An exposed β-strand poses a double chemical problem: its backbone needs hydrogen-bond partners, while its oily and charged side chains each need suitable neighbours. Here the strand belongs to the outer membrane protein assembly factor BamA from Bacteroidota, and the binder is a 74-residue minibinder. Nothing here has been made or tested; all structures and binding effects are predictions.

Target: MFNLLYDTRNAVYYPTTGEKINLSLTSYPAWFGNAAAANSISLEYDKYIPTRANNDVIAARFLGKFGLGNIAFEQQVTLGGRDIRGYSEGKYRGDGLMDVQGEYRFNFNKRMGLVGFAGLATIYGSDTPSFNWKLYPGAGAGYRYNPFKTSKFNVGVDGALGKGDYGIYFRIGEAF

Starting binder: DELKIIIVYRILHIAVRAAEHHHVHMDFDPSIFSKKQRKILLKLGEKMLKKTSGKGAYVVRDFIRKLREALKNQ

A model of the two together, with the target as the first chain:
């Protein structure tokens, strides 16, 4: 396994500037000693742009997970979780996915804030022989609360809608 | 910070209770916690799982899984 991390974010709990690039390469050797190997490439790019003096932020993420070779069922990527909110994890599977997310983080004061977010995902490598680069939009909003006076450490709850699906997320920190 | 651990544990308990009625997730990036904090959180999650027998157990199992994966790849 190989991993490359480039992280210039200004904070761990609540980034307001900078970016994060995380590239991972994972190899799955043949289970029977003579079967073809499988490989997985994961790329994450996060960008944070401050917008106002109250620690308001525009956050964006690109996430790509790409299965190469003979991908086993348990090695398949699933939609839901970190990639896009509004979908039950495991409902949609494939050999790879790509998504983009945007989130605006708005703060009323040092303790309370709201977020609004939207994203678009696609999955390839389904069971069908035809091309299936279908689009999976997701969008939602959330509330953030910082229980600390001297640091910005949010907890919160998000509600999100996807195509024929929804999610409620209790959150520690930020979505990304 | 011990207070952050207490807050996480309380949020987990709330999520477990909510999961009896709704499709609920508890979402966090384990990397925001130190290795020591992750080990403490894992033990707390395992303790809670022993006491959780309802629909909310999946929330606790997922919490534990995330922490185990983060500690394994450390």
């Amino acid at each position: 396994m190989f991993n490359l991390l480039y992280d210039t974010r200004n904070a761990v709990y609540y980034p307001t500037t900078g970016e994060k690039i995380n590239l991972s390469l994972t190899s799955y050797p043949a289970w029977f000693g003579n079967a073809a190997a499988a490989n997985s490439i994961s790329l994450e790019y996060d960008k944070y742009i401050p917008t106002r003096a109250n620690n308001d932020v525009i956050a964006a993420r690109f996430l790509g997970k790409f299965g190469l070779g003979n991908i086993a069922f348990e090695q398949q990527v699933t939609l839901g979780g970190r990639d896009i909110r509004g979908y039950s994890e495991g409902k949609y599977r494939g050999d790879g996915l790509m998504d983009v997310q945007g989130e605006y983080r708005f703060n009323f004061n040092k303790r309370m804030g709201l977020v609004g977010f939207a994203g678009l995902a696609t999955i390839y490598g389904s069971d069908t022989p035809s091309f299936n680069w279908k689009l999976y939009p997701g969008a939602g909003a959330g509330y953030r609360y910082n229980p600390f006076k001297t640091s910005k450490f949010n907890v919160g709850v998000d509600g999100a809608l996807g195509k024929g699906d929804y999610g409620i997320y209790f959150r520690i920190g930020e979505a990304f | 910070d011990e207070l952050k651990i207490i807050i996480v544990y309380r949020i987990l308990h709330i999520a477990v209770r909510a999961a009896e009625h709704h499709h609920v997730h508890m979402d966090f990036d384990p990397s925001i916690f130190s290795k020591k904090q992750r080990k403490i959180l894992l033990k707390l999650g395992e303790k809670m799982l022993k006491k959780t027998s309802g629909k909310g157990a999946y929330v606790v199992r997922d919490f534990i899984r995330k922490l185990r994966e983060a500690l394994k790849n450390q």

The binder's strand pairs with target I168, F170 and I172. Its first helix covers F170 and I172 and reaches the target loop carrying P147 and F148. This design is the initial running best, and each variant is built on the running best.

## Variant 1: V8L and I32V

Assessed V8L with I32V; the binder is predicted to perform like the running best. Helix position 8 still touches target I172, while the shortened loop residue 32 keeps target Y13 and trades V12 for F153. These hydrophobic swaps seem to redistribute packing without improving it, and neither is kept.

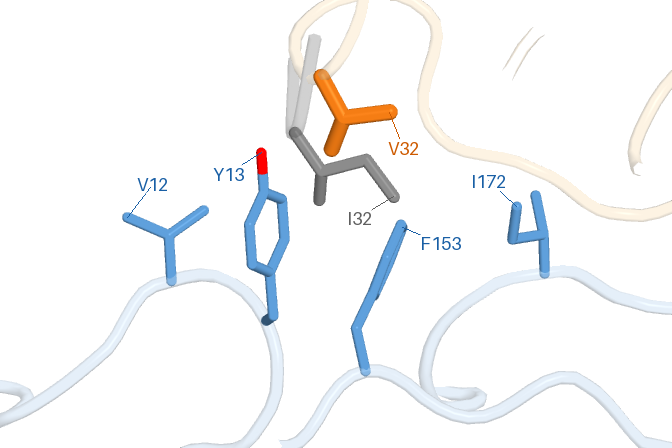
I32V beside target V12, Y13, F153 and I172, with the old side chain gray, the new one orange and target residues blue. Each close-up shows one of several predicted models, with close polar atoms joined by dashes; the text counts only contacts that most of the models share.

## Variant 2: V8L

With V8L alone, predicted affinity stays about where it was. Leucine only grazes target I172, against which valine packed, and binder I11 shifts from I172 to F170. The extra carbon brings no evident benefit, so valine stays.

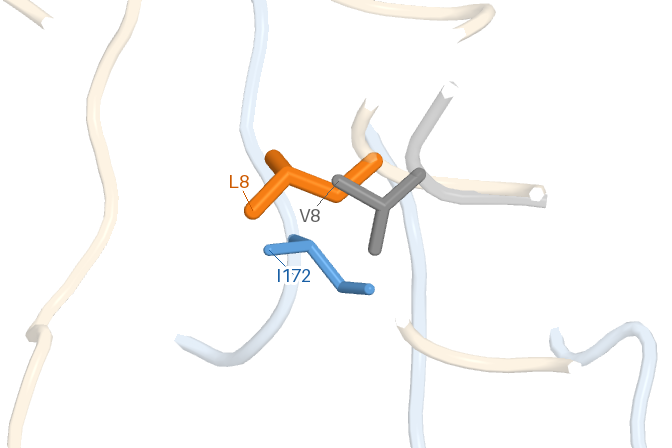
V8L beside target I172.

## Variant 3: A15E and D27Y

Binding-wise, the A15E/D27Y variant is predicted to be severely impaired, and no reliable bound arrangement emerges. Glutamate puts a charge where helix residue A15 met target F170, and tyrosine removes strand residue D27's salt bridge to target R171. Burying a charge against a ring is a plausible cost, but the substitutions cannot be separated.

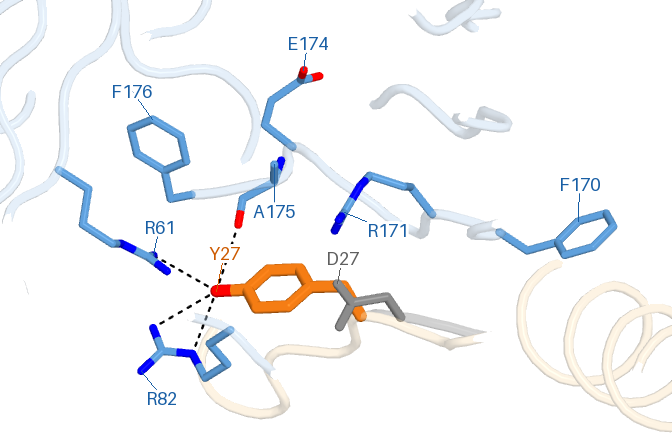
D27Y with nearby target residues including R82, F170 and R171.

## Variant 4: A15I

A15I probably leaves the binder holding the target less tightly, according to the prediction. Isoleucine still contacts target F170, but binder I14 and A18 lose that ring, and binder K4 loses its hydrogen bond to target Y13. The larger side chain may prop the helix away.

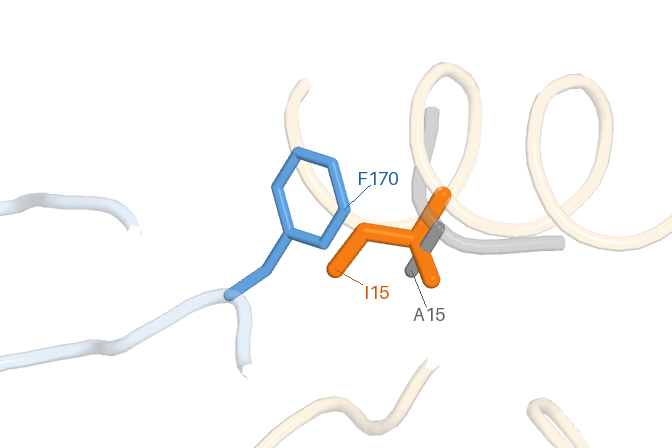
A15I beside target F170.

## Variant 5: D27E

D27E is classified as affinity-neutral in the prediction and is not kept. The longer acid loses the salt bridge to target R171 but still lies against it, and backbone pairing with target F170 and I172 survives. The salt bridge therefore looks dispensable.

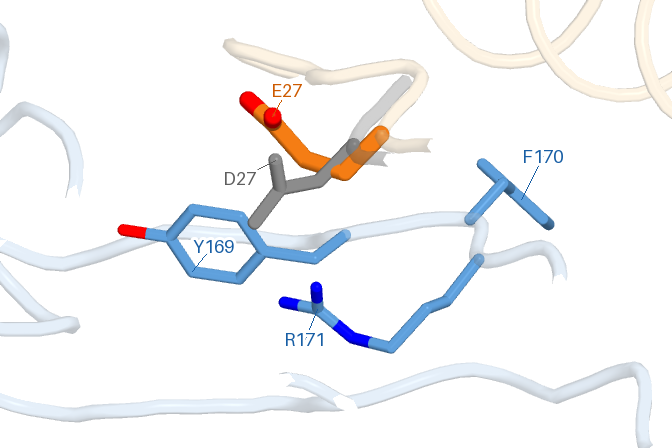
D27E beside target Y169, F170 and R171.

## Variant 6: A15V and F28L

A note on A15V with F28L: computed affinity is essentially unchanged. Valine retains target F170, and leucine in the binder strand retains target I172. The same contacts disappear as with A15I, so those losses alone cannot explain the earlier decline. Valine's smaller size may be tolerated, or F28L may compensate.

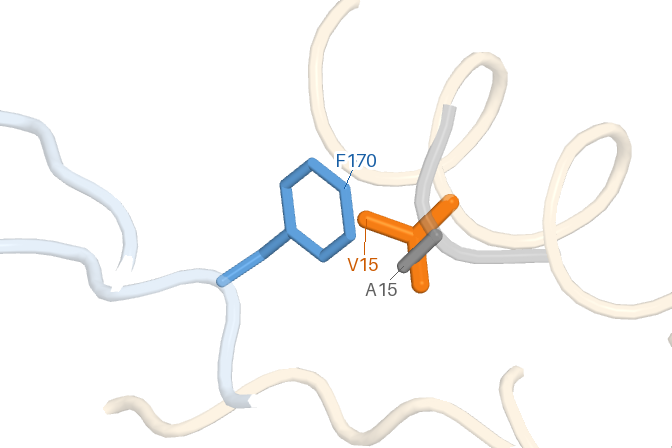
A15V beside target F170.

## Variant 7: H25F and D27K

Assessed H25F with D27K; the modelled binder performs about like the running best. Both strand positions keep their backbone pairing. Phenylalanine adds target S88 and G167 to the existing Y169 contact, while lysine forms a salt bridge with target E89 in place of aspartate's with R171. Either charge seems able to find a partner here. The starting design remains the running best.

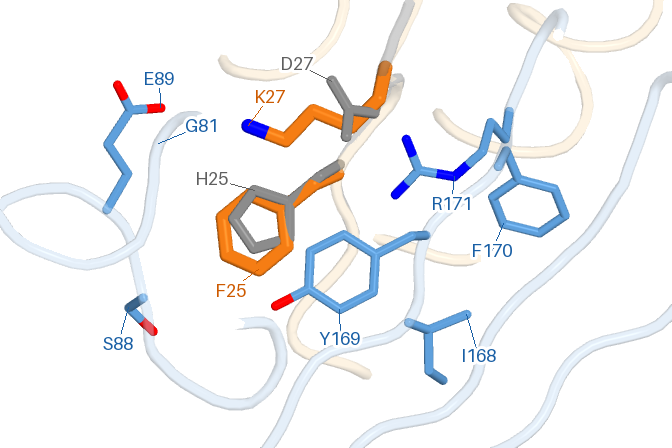
H25F and D27K among target S88, E89, Y169, F170 and R171.

## Variant 8: L3R

With L3R, predicted affinity rises. Near the start of the binder's first helix, arginine preserves leucine's contact with target F148 and adds a hydrogen bond to the backbone of target P147, although binder K4 loses its bond to Y13. A long aliphatic stem with a polar tip plausibly suits this loop's mix of ring and backbone. This variant becomes the running best.

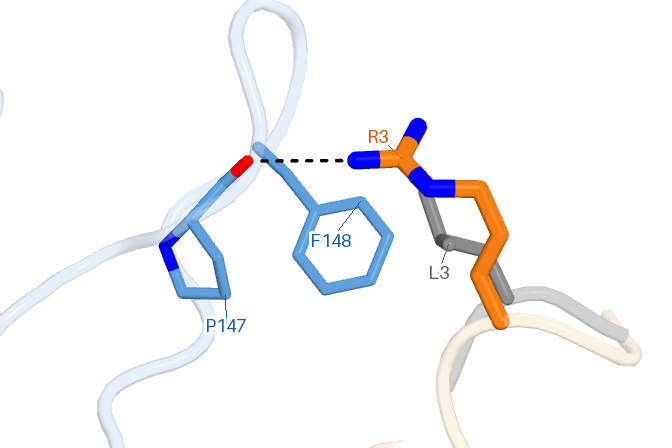
L3R beside target P147 and F148.

## Variant 9: F28Y and F33W

Binding-wise, the F28Y/F33W variant is predicted to be impaired. Tyrosine still meets target I172, but tryptophan in the binder loop keeps only F153, where phenylalanine touched both F153 and I172. The bulkier ring or the added hydroxyl may fit this hydrophobic cluster poorly.

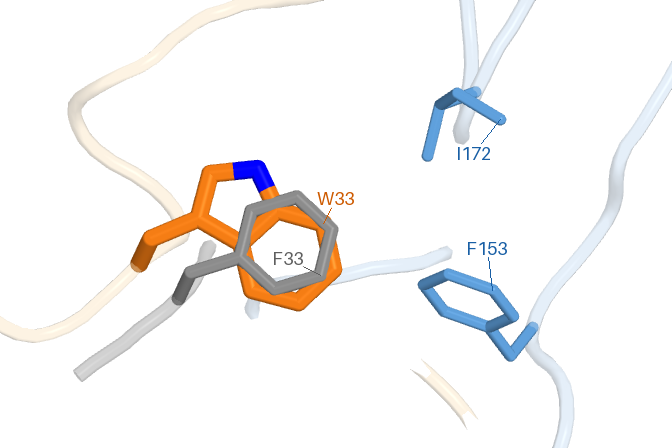
F33W beside target F153 and I172.

## Variant 10: D27W and F28S

D27W with F28S probably loosens binding, as modelled. Tryptophan spreads across target G81, R82, R85, Y169 and R171, but the salt bridge and the backbone pairing with I172 are gone. Serine still touches I172, with much less hydrophobic surface. Binder R3 also loses its bond to target P147. Broader contact apparently cannot offset these changes, though neither substitution is isolated.

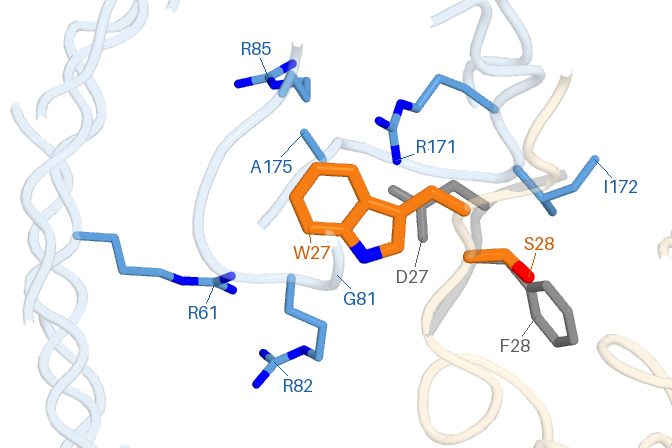
D27W and F28S with target residues including R82, R85, R171 and I172.

## Variant 11: K72A

K72A is classified as affinity-neutral by the prediction and is not kept. This position in the binder's third helix makes no lasting target contact with either side chain. Binder R3's hydrogen bond to target P147 disappears without evident cost, suggesting that this bond is not the whole benefit of L3R.

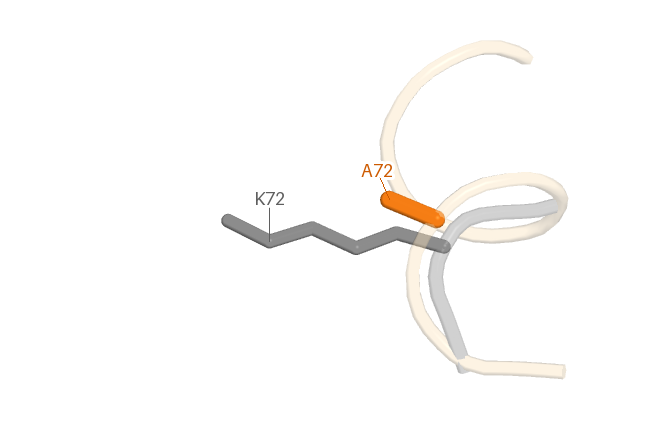
K72A, with no target residue close enough to draw.

## Variant 12: A18P

A note on A18P: it sharply weakens predicted affinity, leaving no dependable model of the complex. Alanine rested against target F170 from within the first helix. Proline lacks the amide hydrogen needed for helical bonding and probably distorts this contact surface.

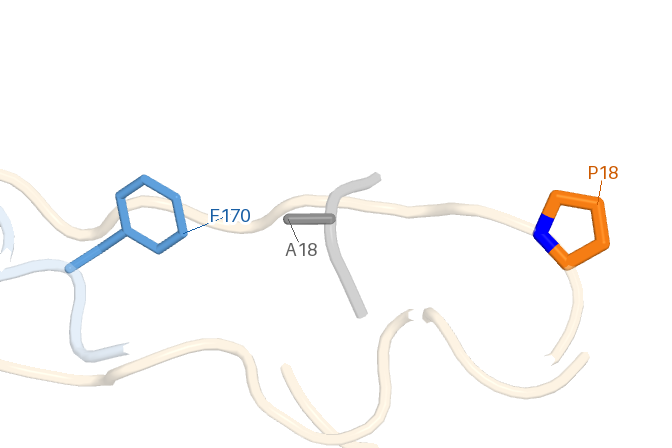
A18P laid onto the earlier design's pose, beside target F170.

## Variant 13: H23Q

Assessed H23Q; the binder is expected to perform like the running best. In the loop before the binder strand, histidine touches target S88. Glutamine keeps that contact and adds hydrogen bonds to target S88, D165, Y166 and I168, some through its backbone. These may merely replace bonds to water. Histidine stays.

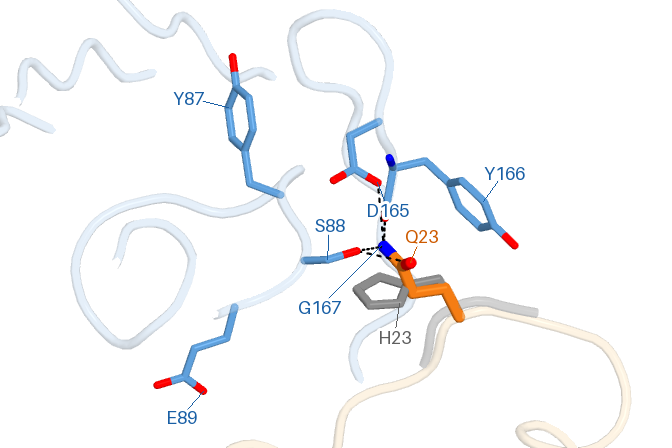
H23Q with target residues including S88, D165 and Y166.

## Variant 14: V24A and F28I

With V24A and F28I, computed affinity rises. Alanine only brushes target I168 and F170, which valine contacted fully, while isoleucine keeps phenylalanine's contact with I172. Binder H23 gains hydrogen bonds to target D165 and the Y166 backbone. Smaller side chains may let the strands settle together, but neither substitution can be credited alone. Both join R3 in the running best.

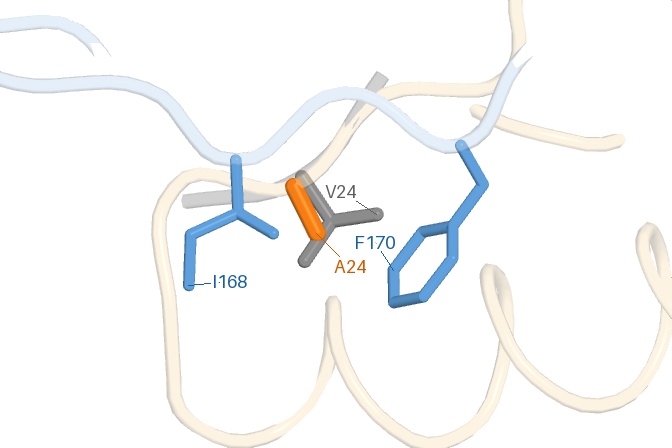
V24A beside target I168 and F170.

## Variant 15: K4W and I7F

Binding-wise, the K4W/I7F variant is impaired in the prediction. Tryptophan finds no persistent contact where lysine lay against target F148 and F153. Phenylalanine keeps isoleucine's contacts with target P147 and F148, but binder R3 loses F148. Together, the rings may be too bulky for this end of the helix.

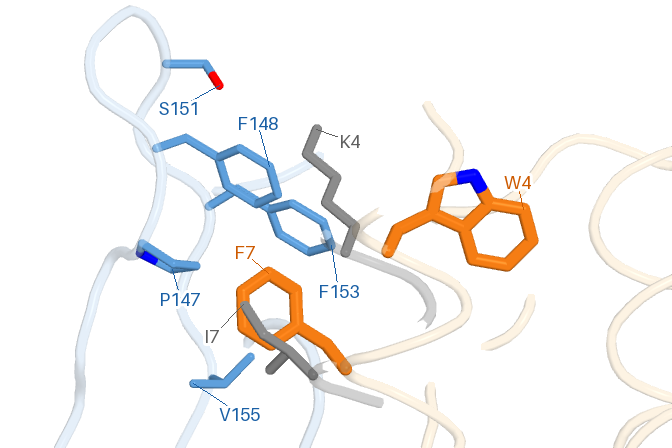
K4W and I7F with target residues including P147, F148 and F153.

## Variant 16: A24K

A24K probably leaves the binder far less tightly bound, by prediction. Lysine restores fuller contact with target I168 and F170, but brings a charge to that hydrophobic patch. Binder H22 loses I168, and H23 loses hydrogen bonds to target D165 and Y166. A new salt bridge between binder D29 and target R82 apparently cannot compensate.

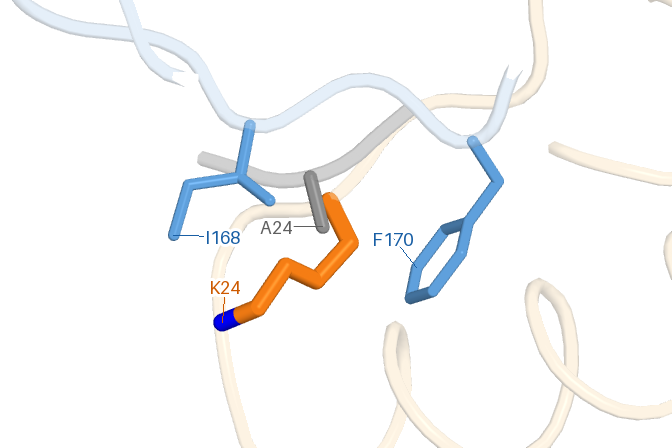
A24K beside target I168 and F170.

## What this target wants

The overall best is variant 14, carrying L3R, V24A and F28I. It has a confidently modelled interface and is predicted to bind far better than the start.

Final binder: DERKIIIVYRILHIAVRAAEHHHAHMDIDPSIFSKKQRKILLKLGEKMLKKTSGKGAYVVRDFIRKLREALKNQ

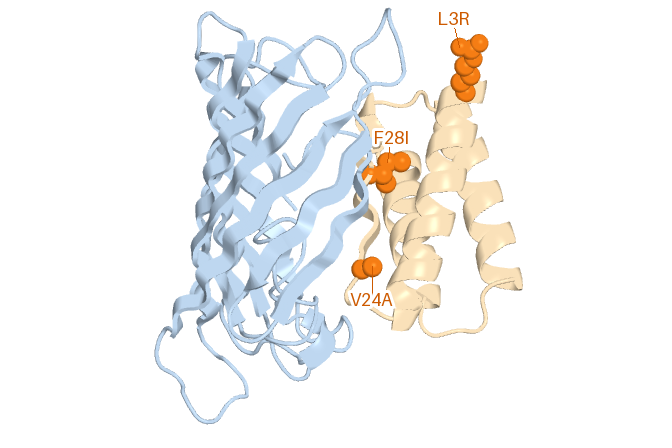
The final complex, with the target pale blue, the binder pale orange and side chains that differ from the start as orange spheres.

The predictions favor a binder strand paired through positions 23, 25 and 27 with target I168, F170 and I172. Binder H23 also bonds to target D165 and Y166, while position 27 tolerates an acid or, alongside H25F, lysine.

Around this pairing, they favor compact hydrophobic packing: binder I14, A15 and A18 over target F170, and V8, I11, M26, I28 and F33 around I172. Alanine at 24 with isoleucine at 28 is the preferred combination. At target F148, the long, polar-tipped binder residues R3 and K4 work alongside I7.

They disfavor lysine at binder position 24, proline at 18 and isoleucine at 15. Glutamate at 15, serine at 28 and larger aromatics at 4, 7, 27, 28 and 33 are suspect, though tried only in pairs. Extra contacts alone are a poor guide to predicted affinity at this site.